Variants of a minibinder against a Bacillota aldolase

The target is keto-hydroxyglutarate-aldolase/keto-deoxy-phosphogluconate aldolase from Bacillota, possibly just one domain of it. The binder is a 76-residue minibinder built from β-strands.

Target sequence: MAVVVNGPTKVETIRSIEQMIDIPIIYTVVSLQTEIKERIEAGVDILNVSGGPETAAIVRKIRKTFPNFPIMATGGPTEETVREVIEAGANAITITPPSNGELFKKKMEKYRKSQKD

Starting binder sequence: HLSLFIAISKEENKDGNVVVDVFGVLTVDGEEYEFEATFEVDKDSDYAETETFEIDDYTIIVEVDSKGTVAIFINR

The two are predicted to dock like this:
């Protein structure tokens, strides 16, 4: 169980929450316009990056500054972009599967063929 | 260097429950490690179904909820 706080949440509010609870604090990042370092210092335990198409780029920039901080990526990753997001340095991702997709067996065959090329 | 390939298939069975197949390949410094699981999640469940894989020095945790959303955690 964790507490999720959104991008506009003030640093002082995070400090107050940290003093009141024993469970993890997740801070959601949708862009790099906010001061992430101050929020980590205030008690954020996990960054949740939800920047849509910009998610991998945001993760990569955060990882350059914070090499070991836990980063999850939500709301942006797809089967096609998972590789980019993990390579950028995310430790966790969420993926909503397509409502109608290829059969699992065909997806496995497609992957194996791409590795031979 | 760490990379991940994921393929997901989502279906609904006769009971209305969500059935999700997950296939993944974790690449660690050029070495590929395949993992695979099938999840059946009650359509009304508040719980995610979870599978864990130990690959190299990593623990991979895959969770699937009743909406078919897949969460993948890569812990070292």
């Amino acid at each position: 169980m964790a507490v999720v706080v959104n991008g506009p949440t003030k640093v002082e509010t995070i400090r107050s929450i940290e003093q009141m609870i024993d469970i993890p604090i997740i801070y959601t990042v949708v862009s790099l316009q906010t001061e992430i370092k101050e929020r980590i210092e205030a008690g954020v335990d996990i960054l949740n990056v939800s920047g849509g198409p910009e998610t991998a780029a945001i993760v990569r920039k955060i990882r350059k500054t914070f090499p070991n901080f836990p980063i999850m990526a939500t709301g942006g990753p797809t089967e096609e972009t998972v590789r980019e997001v993990i390579e950028a340095g995310a430790n966790a991702i969420t993926i909503t599967p397509p409502s109608n997709g290829e059969l699992f067996k065909k997806k496995m065959e497609k992957y194996r063929k791409s590795q031979k090329d | 260097h760490l990379s991940l390939f994921i393929a997901i298939s989502k279906e609904e069975n006769k009971d209305g429950n969500v059935v999700v197949d997950v296939f993944g390949v974790l690449t660690v410094d050029g070495e590929e490690y395949e993992f695979e699981a099938t999840f059946e999640v009650d359509k009304d469940s508040d719980y995610a179904e979870t599978e864990t894989f130990e690959i190299d020095d990593y623990t991979i945790i895959v969770e699937v909820d009743s909406k078919g959303t897949v969460a993948i955690f890569i812990n070292r």

The site comprises a helix carrying Glu79, Val82, Ile86 and Glu87, a strand from Ala92 to Ile95, a loop from Pro97 to Asn100, and a later helix presenting Phe104, Lys107, Met108, Tyr111 and Arg112. The binder's sixth strand pairs with the target's strand, its first strand touches both helices and the loop, and its second and third strands meet the later helix. Below, every residue numbered 79 or higher is the target's, and the rest are the binder's.

Each design is compared with the parent sequence, meaning the best one so far. However plausible, these structures and binding effects are computed predictions, not measurements.

Design 1. With I8A, predicted binding is stronger. Ile8, on the first strand, lies against target Ile95 and Pro97, with its backbone hydrogen-bonded to Glu79 and Lys107. Alanine keeps only Pro97, but binder Lys10 gains a backbone hydrogen bond with Pro98, and binder Val70 now meets Ile95 and Pro97. The smaller side chain probably lets the binder settle closer to the loop. I8A is carried forward.

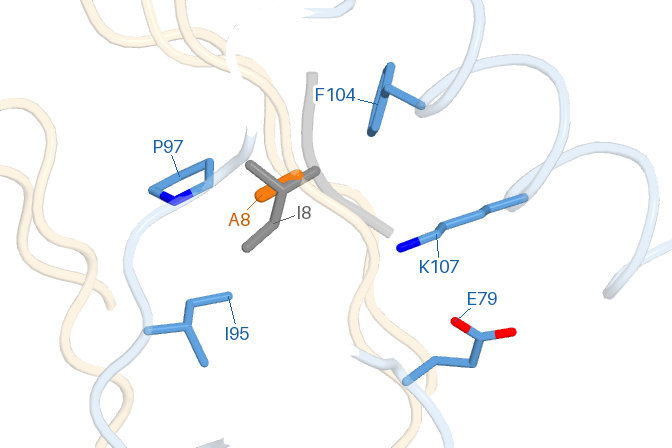
I8A, with the old side chain gray, the new one orange, and target Glu79, Ile95, Pro97, Phe104 and Lys107 blue. Only one of the repeated predictions is pictured each time, with dashes for its possible hydrogen bonds; some don't hold up in repeat predictions, and the text doesn't count them.

Design 2. I6H leaves predicted binding about the same. On the first strand, Ile6 touches target Val82, while histidine reaches both Val82 and Ile95. The extra contact may be offset by the cost of putting a polar ring on a hydrophobic patch. Ile6 stays.

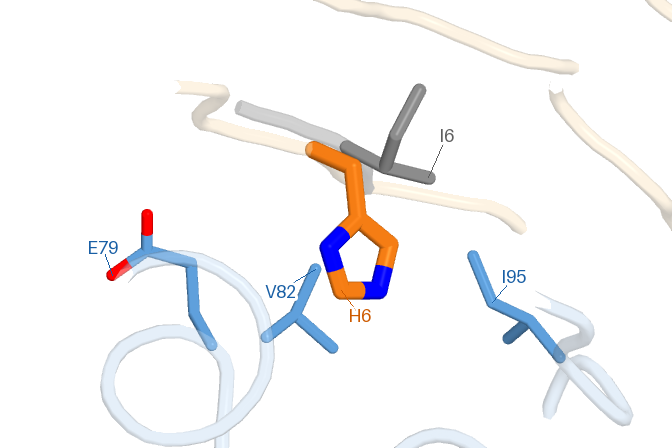
I6H beside target Glu79, Val82 and Ile95.

Design 3. V70Y ranks far worse. Val70, on the sixth strand, pairs its backbone with target Ile95 and rests against Ile95 and Pro97. With tyrosine, the binder cannot be placed reliably on the target. I suspect the ring is too large to fit while the strands remain paired. The parent sequence keeps valine.

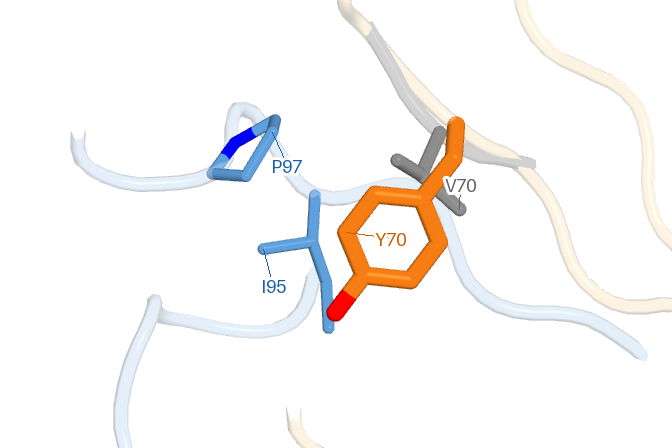
V70Y with target Ile95 and Pro97.

Design 4. A7L is predicted to bind better. Ala7, on the first strand, reaches only target Phe104, whereas leucine also contacts Glu79, Lys107 and Met108. Binder Glu34 picks up Tyr111, and Phe23 loses Arg112. Leucine likely fills space that alanine leaves open, against two hydrophobic side chains and the aliphatic stems of two charged ones. A7L joins the parent sequence.

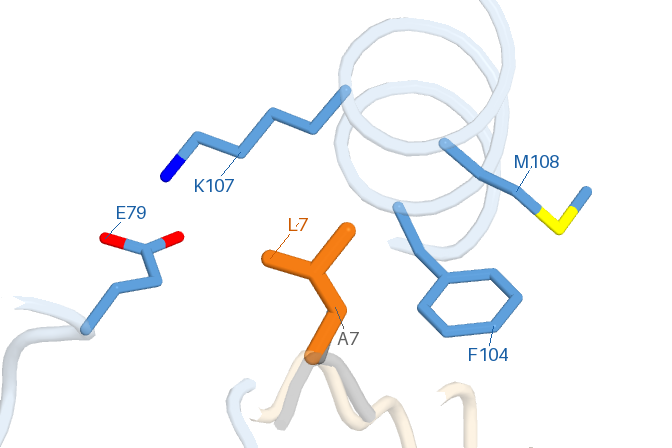
A7L among target Glu79, Phe104, Lys107 and Met108.

Design 5. Predicted binding is much weaker with V70K. Valine supplies backbone pairing with target Ile95 and contact with Pro97, while the lysine variant yields no trustworthy arrangement to inspect. A long, charged side chain is presumably hard to accommodate in this nonpolar spot, and the mutation is dropped.

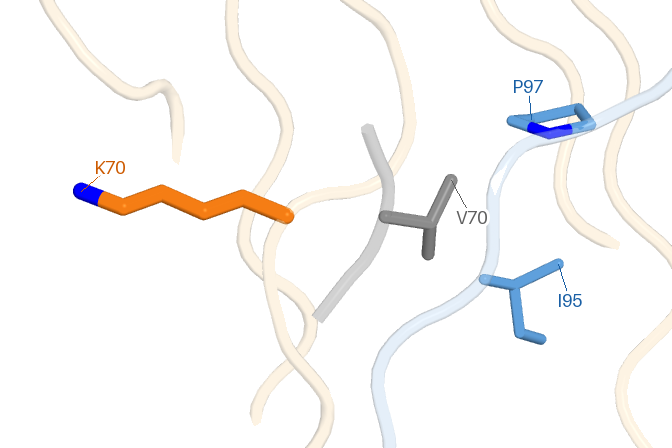
V70K laid onto the earlier design's pose, with target Ile95 and Pro97.

Design 6. S9N improves predicted binding. Ser9, on the first strand, simply leans on target Phe104. Asparagine keeps that contact and hydrogen-bonds to the backbone of Asn100 and Gly101, while the backbone of binder Lys10 gains a bond to Ser99. The longer amide seems to reach backbone groups that serine cannot, where the loop enters the helix. S9N is retained.

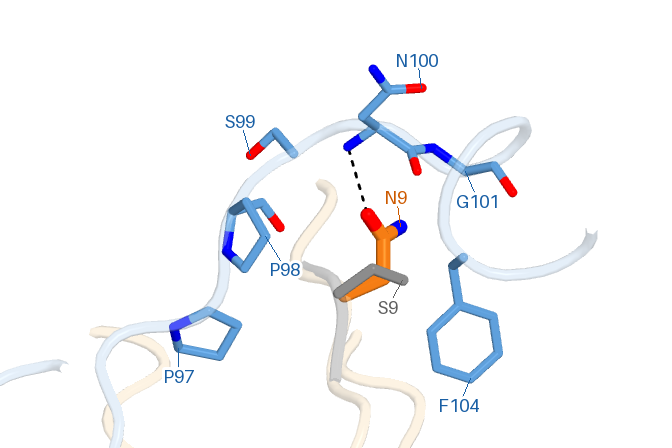
S9N beside target Ser99, Asn100, Gly101 and Phe104.

Design 7. H1K ranks about level with the parent sequence. Neither histidine nor lysine at the binder's N-terminus holds a persistent target contact in this comparison, so the added charge probably has little to act on. His1 remains.

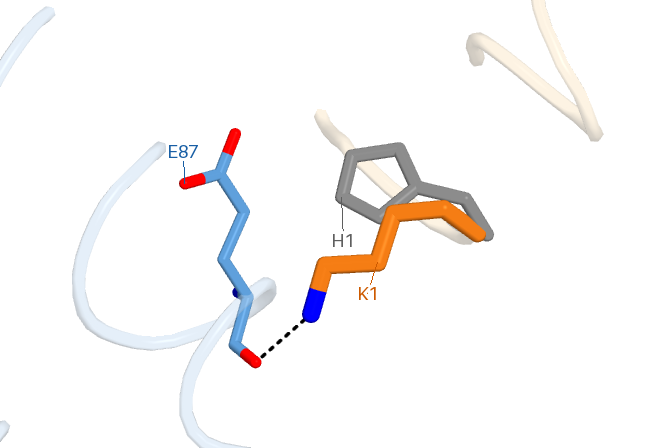
H1K with target Glu87.

Design 8. With K10R, predicted binding is essentially unchanged. Both residues, on the first strand, contact target Pro97 and use their backbone to bond with Pro98 and Ser99. Arginine adds a hydrogen bond to the Pro97 backbone without evident benefit, suggesting that the binder's main chain does most of the work here. Lys10 stays.

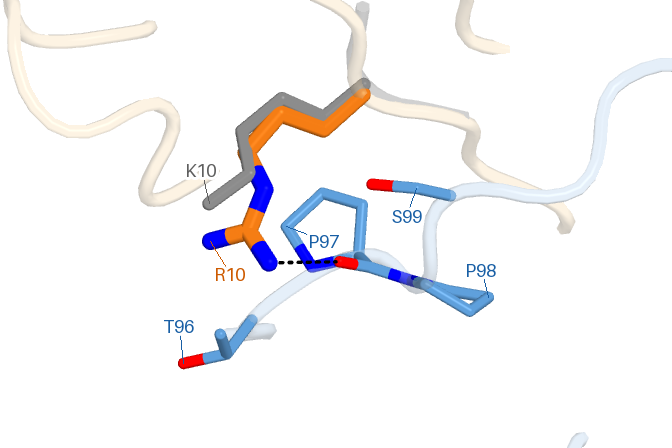
K10R alongside target Thr96, Pro97, Pro98 and Ser99.

Design 9. H1N/N9S is a poorer predicted binder. Position 1 has no lasting contact before or after. Returning to Ser9 preserves contact with target Phe104 but removes the bonds to Asn100 and Gly101, along with that from binder Lys10 to Ser99. This reverses design 6, so N9S is the likely cause. Neither mutation is kept.

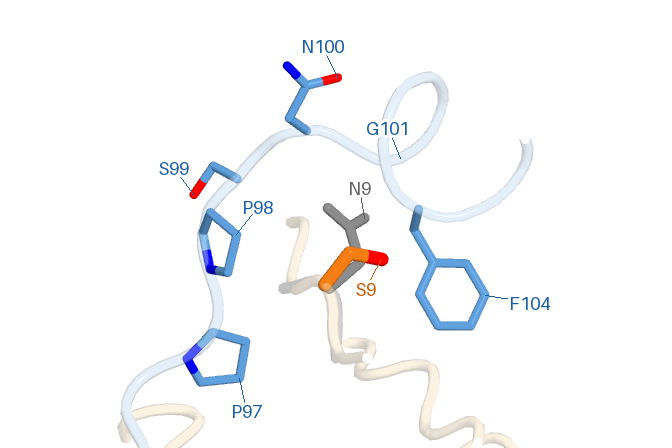
N9S beside target Ser99, Asn100, Gly101 and Phe104.

Design 10. V70A is predicted to bind about as well as the parent sequence. Alanine preserves the backbone pairing and touches target Ile95 in place of Pro97. Binder Ile72 gains contact with Ile95 as Ile6 loses it, and Glu34 leaves Tyr111. Taken with tyrosine and lysine, this suggests that position 70 mainly needs to be small. Valine is retained.

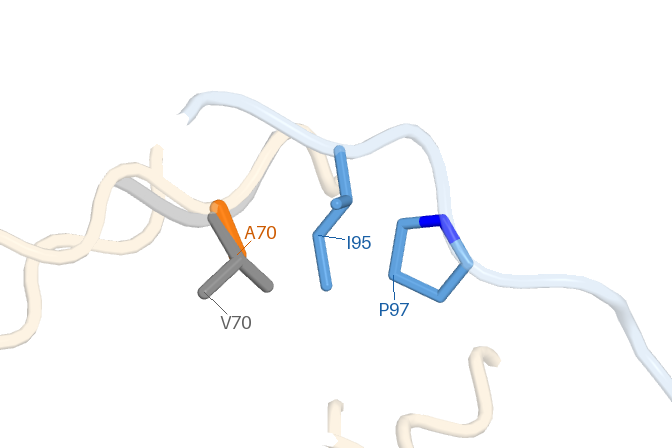
V70A with target Ile95 and Pro97.

Design 11. V25I makes no appreciable difference to predicted binding. Either side chain, on the second strand, lies against target Tyr111. With isoleucine, binder Glu32 loses hydrogen bonds to Tyr111 and Gln115, and Glu34 no longer touches Tyr111, so those interactions may contribute little. Val25 stays.

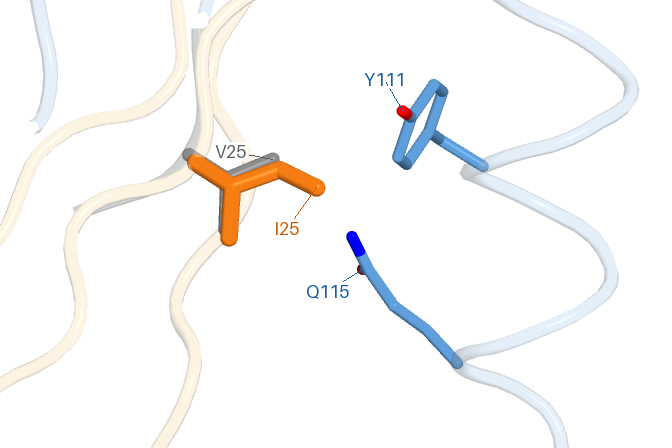
V25I near target Tyr111 and Gln115.

Design 12. N9I ranks about the same. Isoleucine gives up asparagine's hydrogen bonds and instead packs against target Ser99 and Asn100 as well as Phe104. Binder Asp21 and Phe23 lose Phe104, and the hydrogen bond to Tyr111 passes from Glu32 to Glu34. Packing along the loop apparently can replace the polar contacts in this background. The parent sequence keeps Asn9.

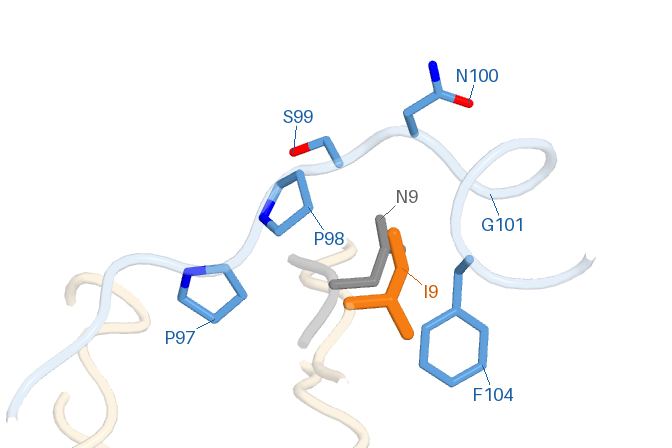
N9I beside target Ser99, Asn100, Gly101 and Phe104.

Design 13. A8W is predicted to bind far worse. Ala8 sits against target Pro97, and with tryptophan no dependable bound structure emerges. Since alanine also outranks isoleucine, the simplest reading is that bulk here holds the first strand away from the target. Ala8 remains.

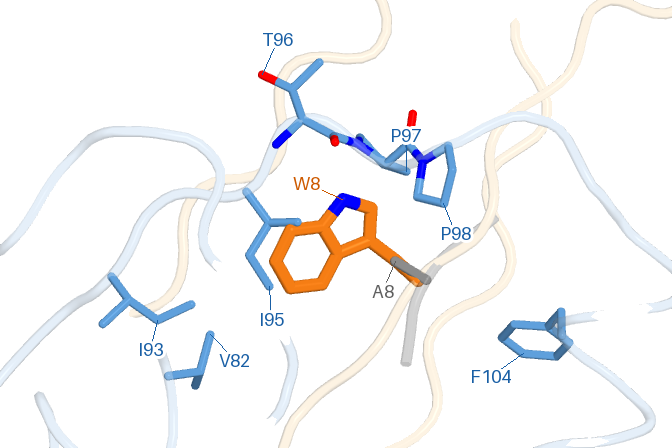
A8W laid onto the earlier design's pose, with target Val82, Ile95, Pro97 and Phe104.

Design 14. Predicted binding is effectively unchanged by E49K. Neither glutamate nor lysine at this fourth-strand position makes a sustained target contact, which probably explains why the charge reversal is tolerated. It is not carried forward.

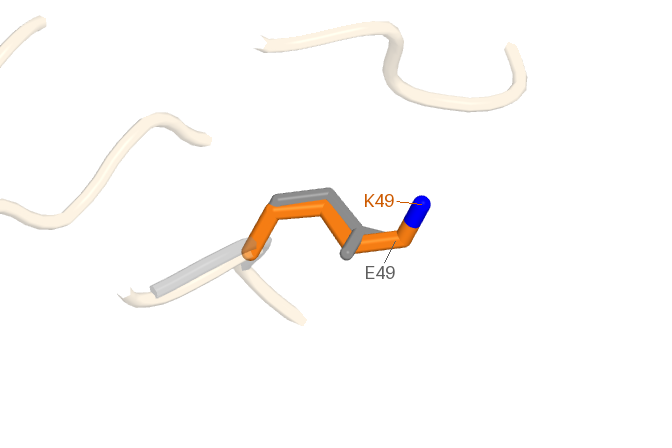
E49K, with no target residue close enough to be drawn.

Design 15. E34T ranks roughly even with the parent sequence. Glu34, on the third strand, touches target Tyr111 and forms a salt bridge with Arg112. Threonine keeps only Tyr111, and binder Phe5 loses its contact with that ring. The salt bridge appears dispensable, as ion pairs competing with water often are. Glu34 stays.

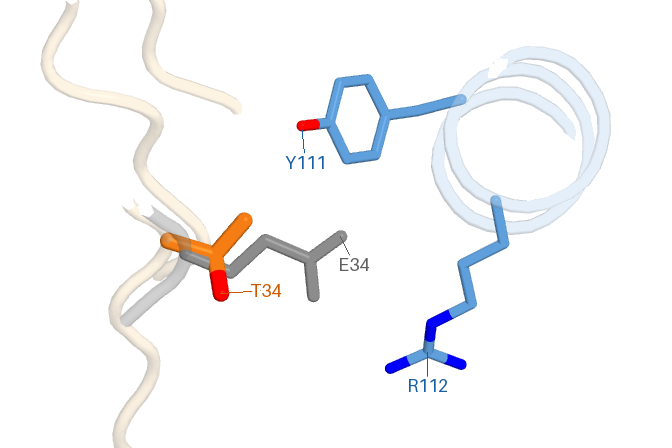
E34T near target Tyr111 and Arg112.

Design 16. E36W/A71I is a better predicted binder. On the third strand, Glu36 forms a salt bridge with target Arg112, whereas tryptophan finds no consistent partner. On the sixth, position 71 only grazes Ile93 and Thr94 with either side chain. Binder Glu34 takes over the Tyr111 hydrogen bond from Glu32, Asn9 loses its bond to Gly101, and Phe23 loses Phe104. These contacts do not explain the gain, and neither mutation can be credited alone. Both enter the parent sequence.

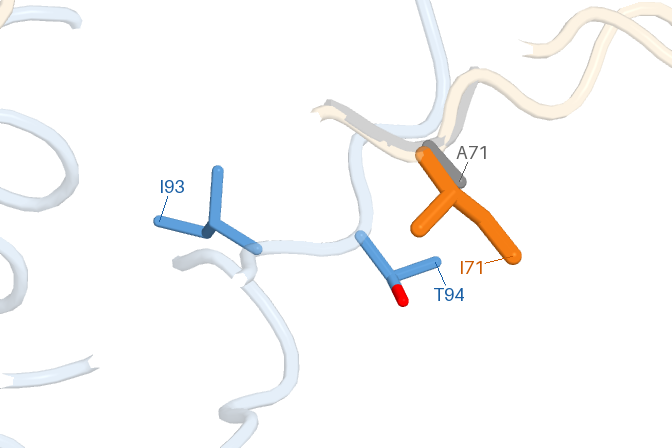
A71I with target Ile93 and Thr94.

Design 17. N9I, made on the new parent sequence, reduces predicted binding. Asparagine's hydrogen bond to the target Asn100 backbone gives way to packing against Ser99, Asn100 and Gly101. Position 9 still touches Phe104, but binder Asp21 no longer does. A similar exchange is neutral in design 12, so its cost seems to depend on the rest of the binder, though the contacts do not show why. Asn9 is kept.

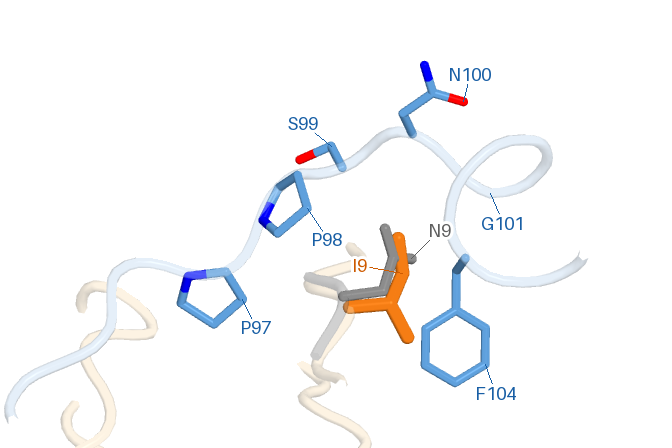
N9I with target Ser99, Asn100, Gly101 and Phe104.

Design 18. With F5H/G68F, predicted binding is far weaker. Phe5, on the first strand, spans target Glu79 and Tyr111; histidine adds a hydrogen bond to Glu79 but lets go of Tyr111. On the sixth strand, Gly68 skims Ile95 and Pro97, and phenylalanine only brushes Pro97. Binder Glu34 loses its bond to Tyr111, although Asn9 regains Gly101, Phe23 regains Phe104 and Trp36 reaches Met108. Lost aromatic packing, strain from replacing glycine, or both could be responsible. Neither mutation is adopted.

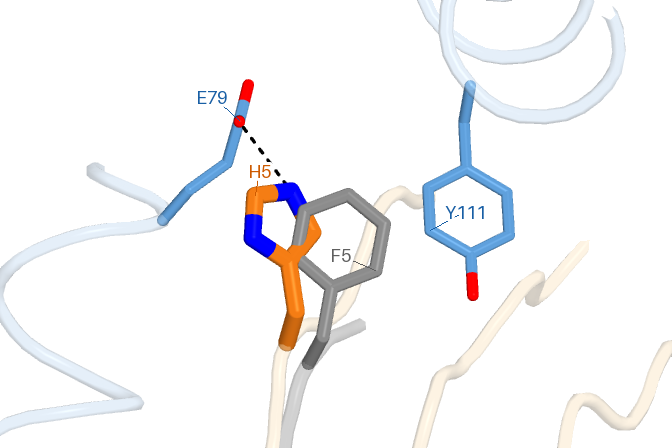
F5H with target Glu79 and Tyr111.

The best overall is design 16, which carries A7L/I8A/S9N/E36W/A71I. It ranks far better than the start, and its interface is predicted with confidence.

Final binder sequence: HLSLFILANKEENKDGNVVVDVFGVLTVDGEEYEFWATFEVDKDSDYAETETFEIDDYTIIVEVDSKGTVIIFINR

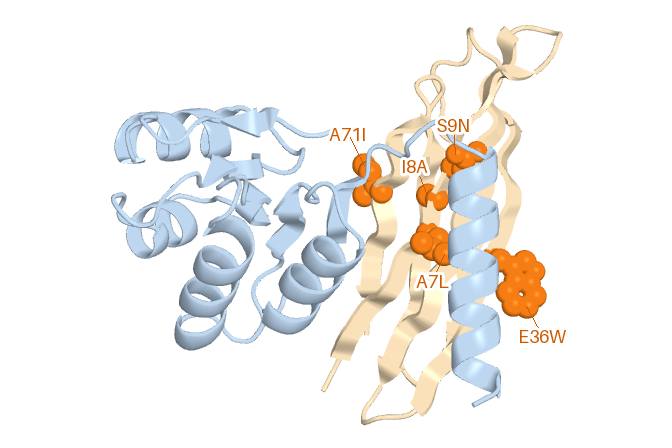
The whole final complex, with the target pale blue, the binder pale orange and the side chains that differ from the start as orange spheres.

The predictions favor a binder whose Val70, Ile72 and Ile74 pair through the backbone with target Ile95, Ile93 and Asn91, while the Lys10 backbone holds Pro98 and Ser99. Near Pro97 they favor small side chains: alanine at binder position 8, and valine or alanine at 70. Position 7 does better with leucine, reaching toward target Phe104 and Met108. At 9, asparagine bonded to the loop backbone is the most consistent choice, with serine poorer and isoleucine dependent on context.

Around this core, the modelled interface is largely hydrophobic: binder Leu2, Leu4 and Ile74 cover target Ile86, and Phe5, Phe23 and Val25 gather around Tyr111. Trp36 and Ile71 are favored as a pair, for unclear reasons, while the single mutations tried at 1, 6, 10, 25, 34 and 49 make little difference. Above all, the predictions argue against bulk at 8, large or charged side chains at 70, and the F5H/G68F combination.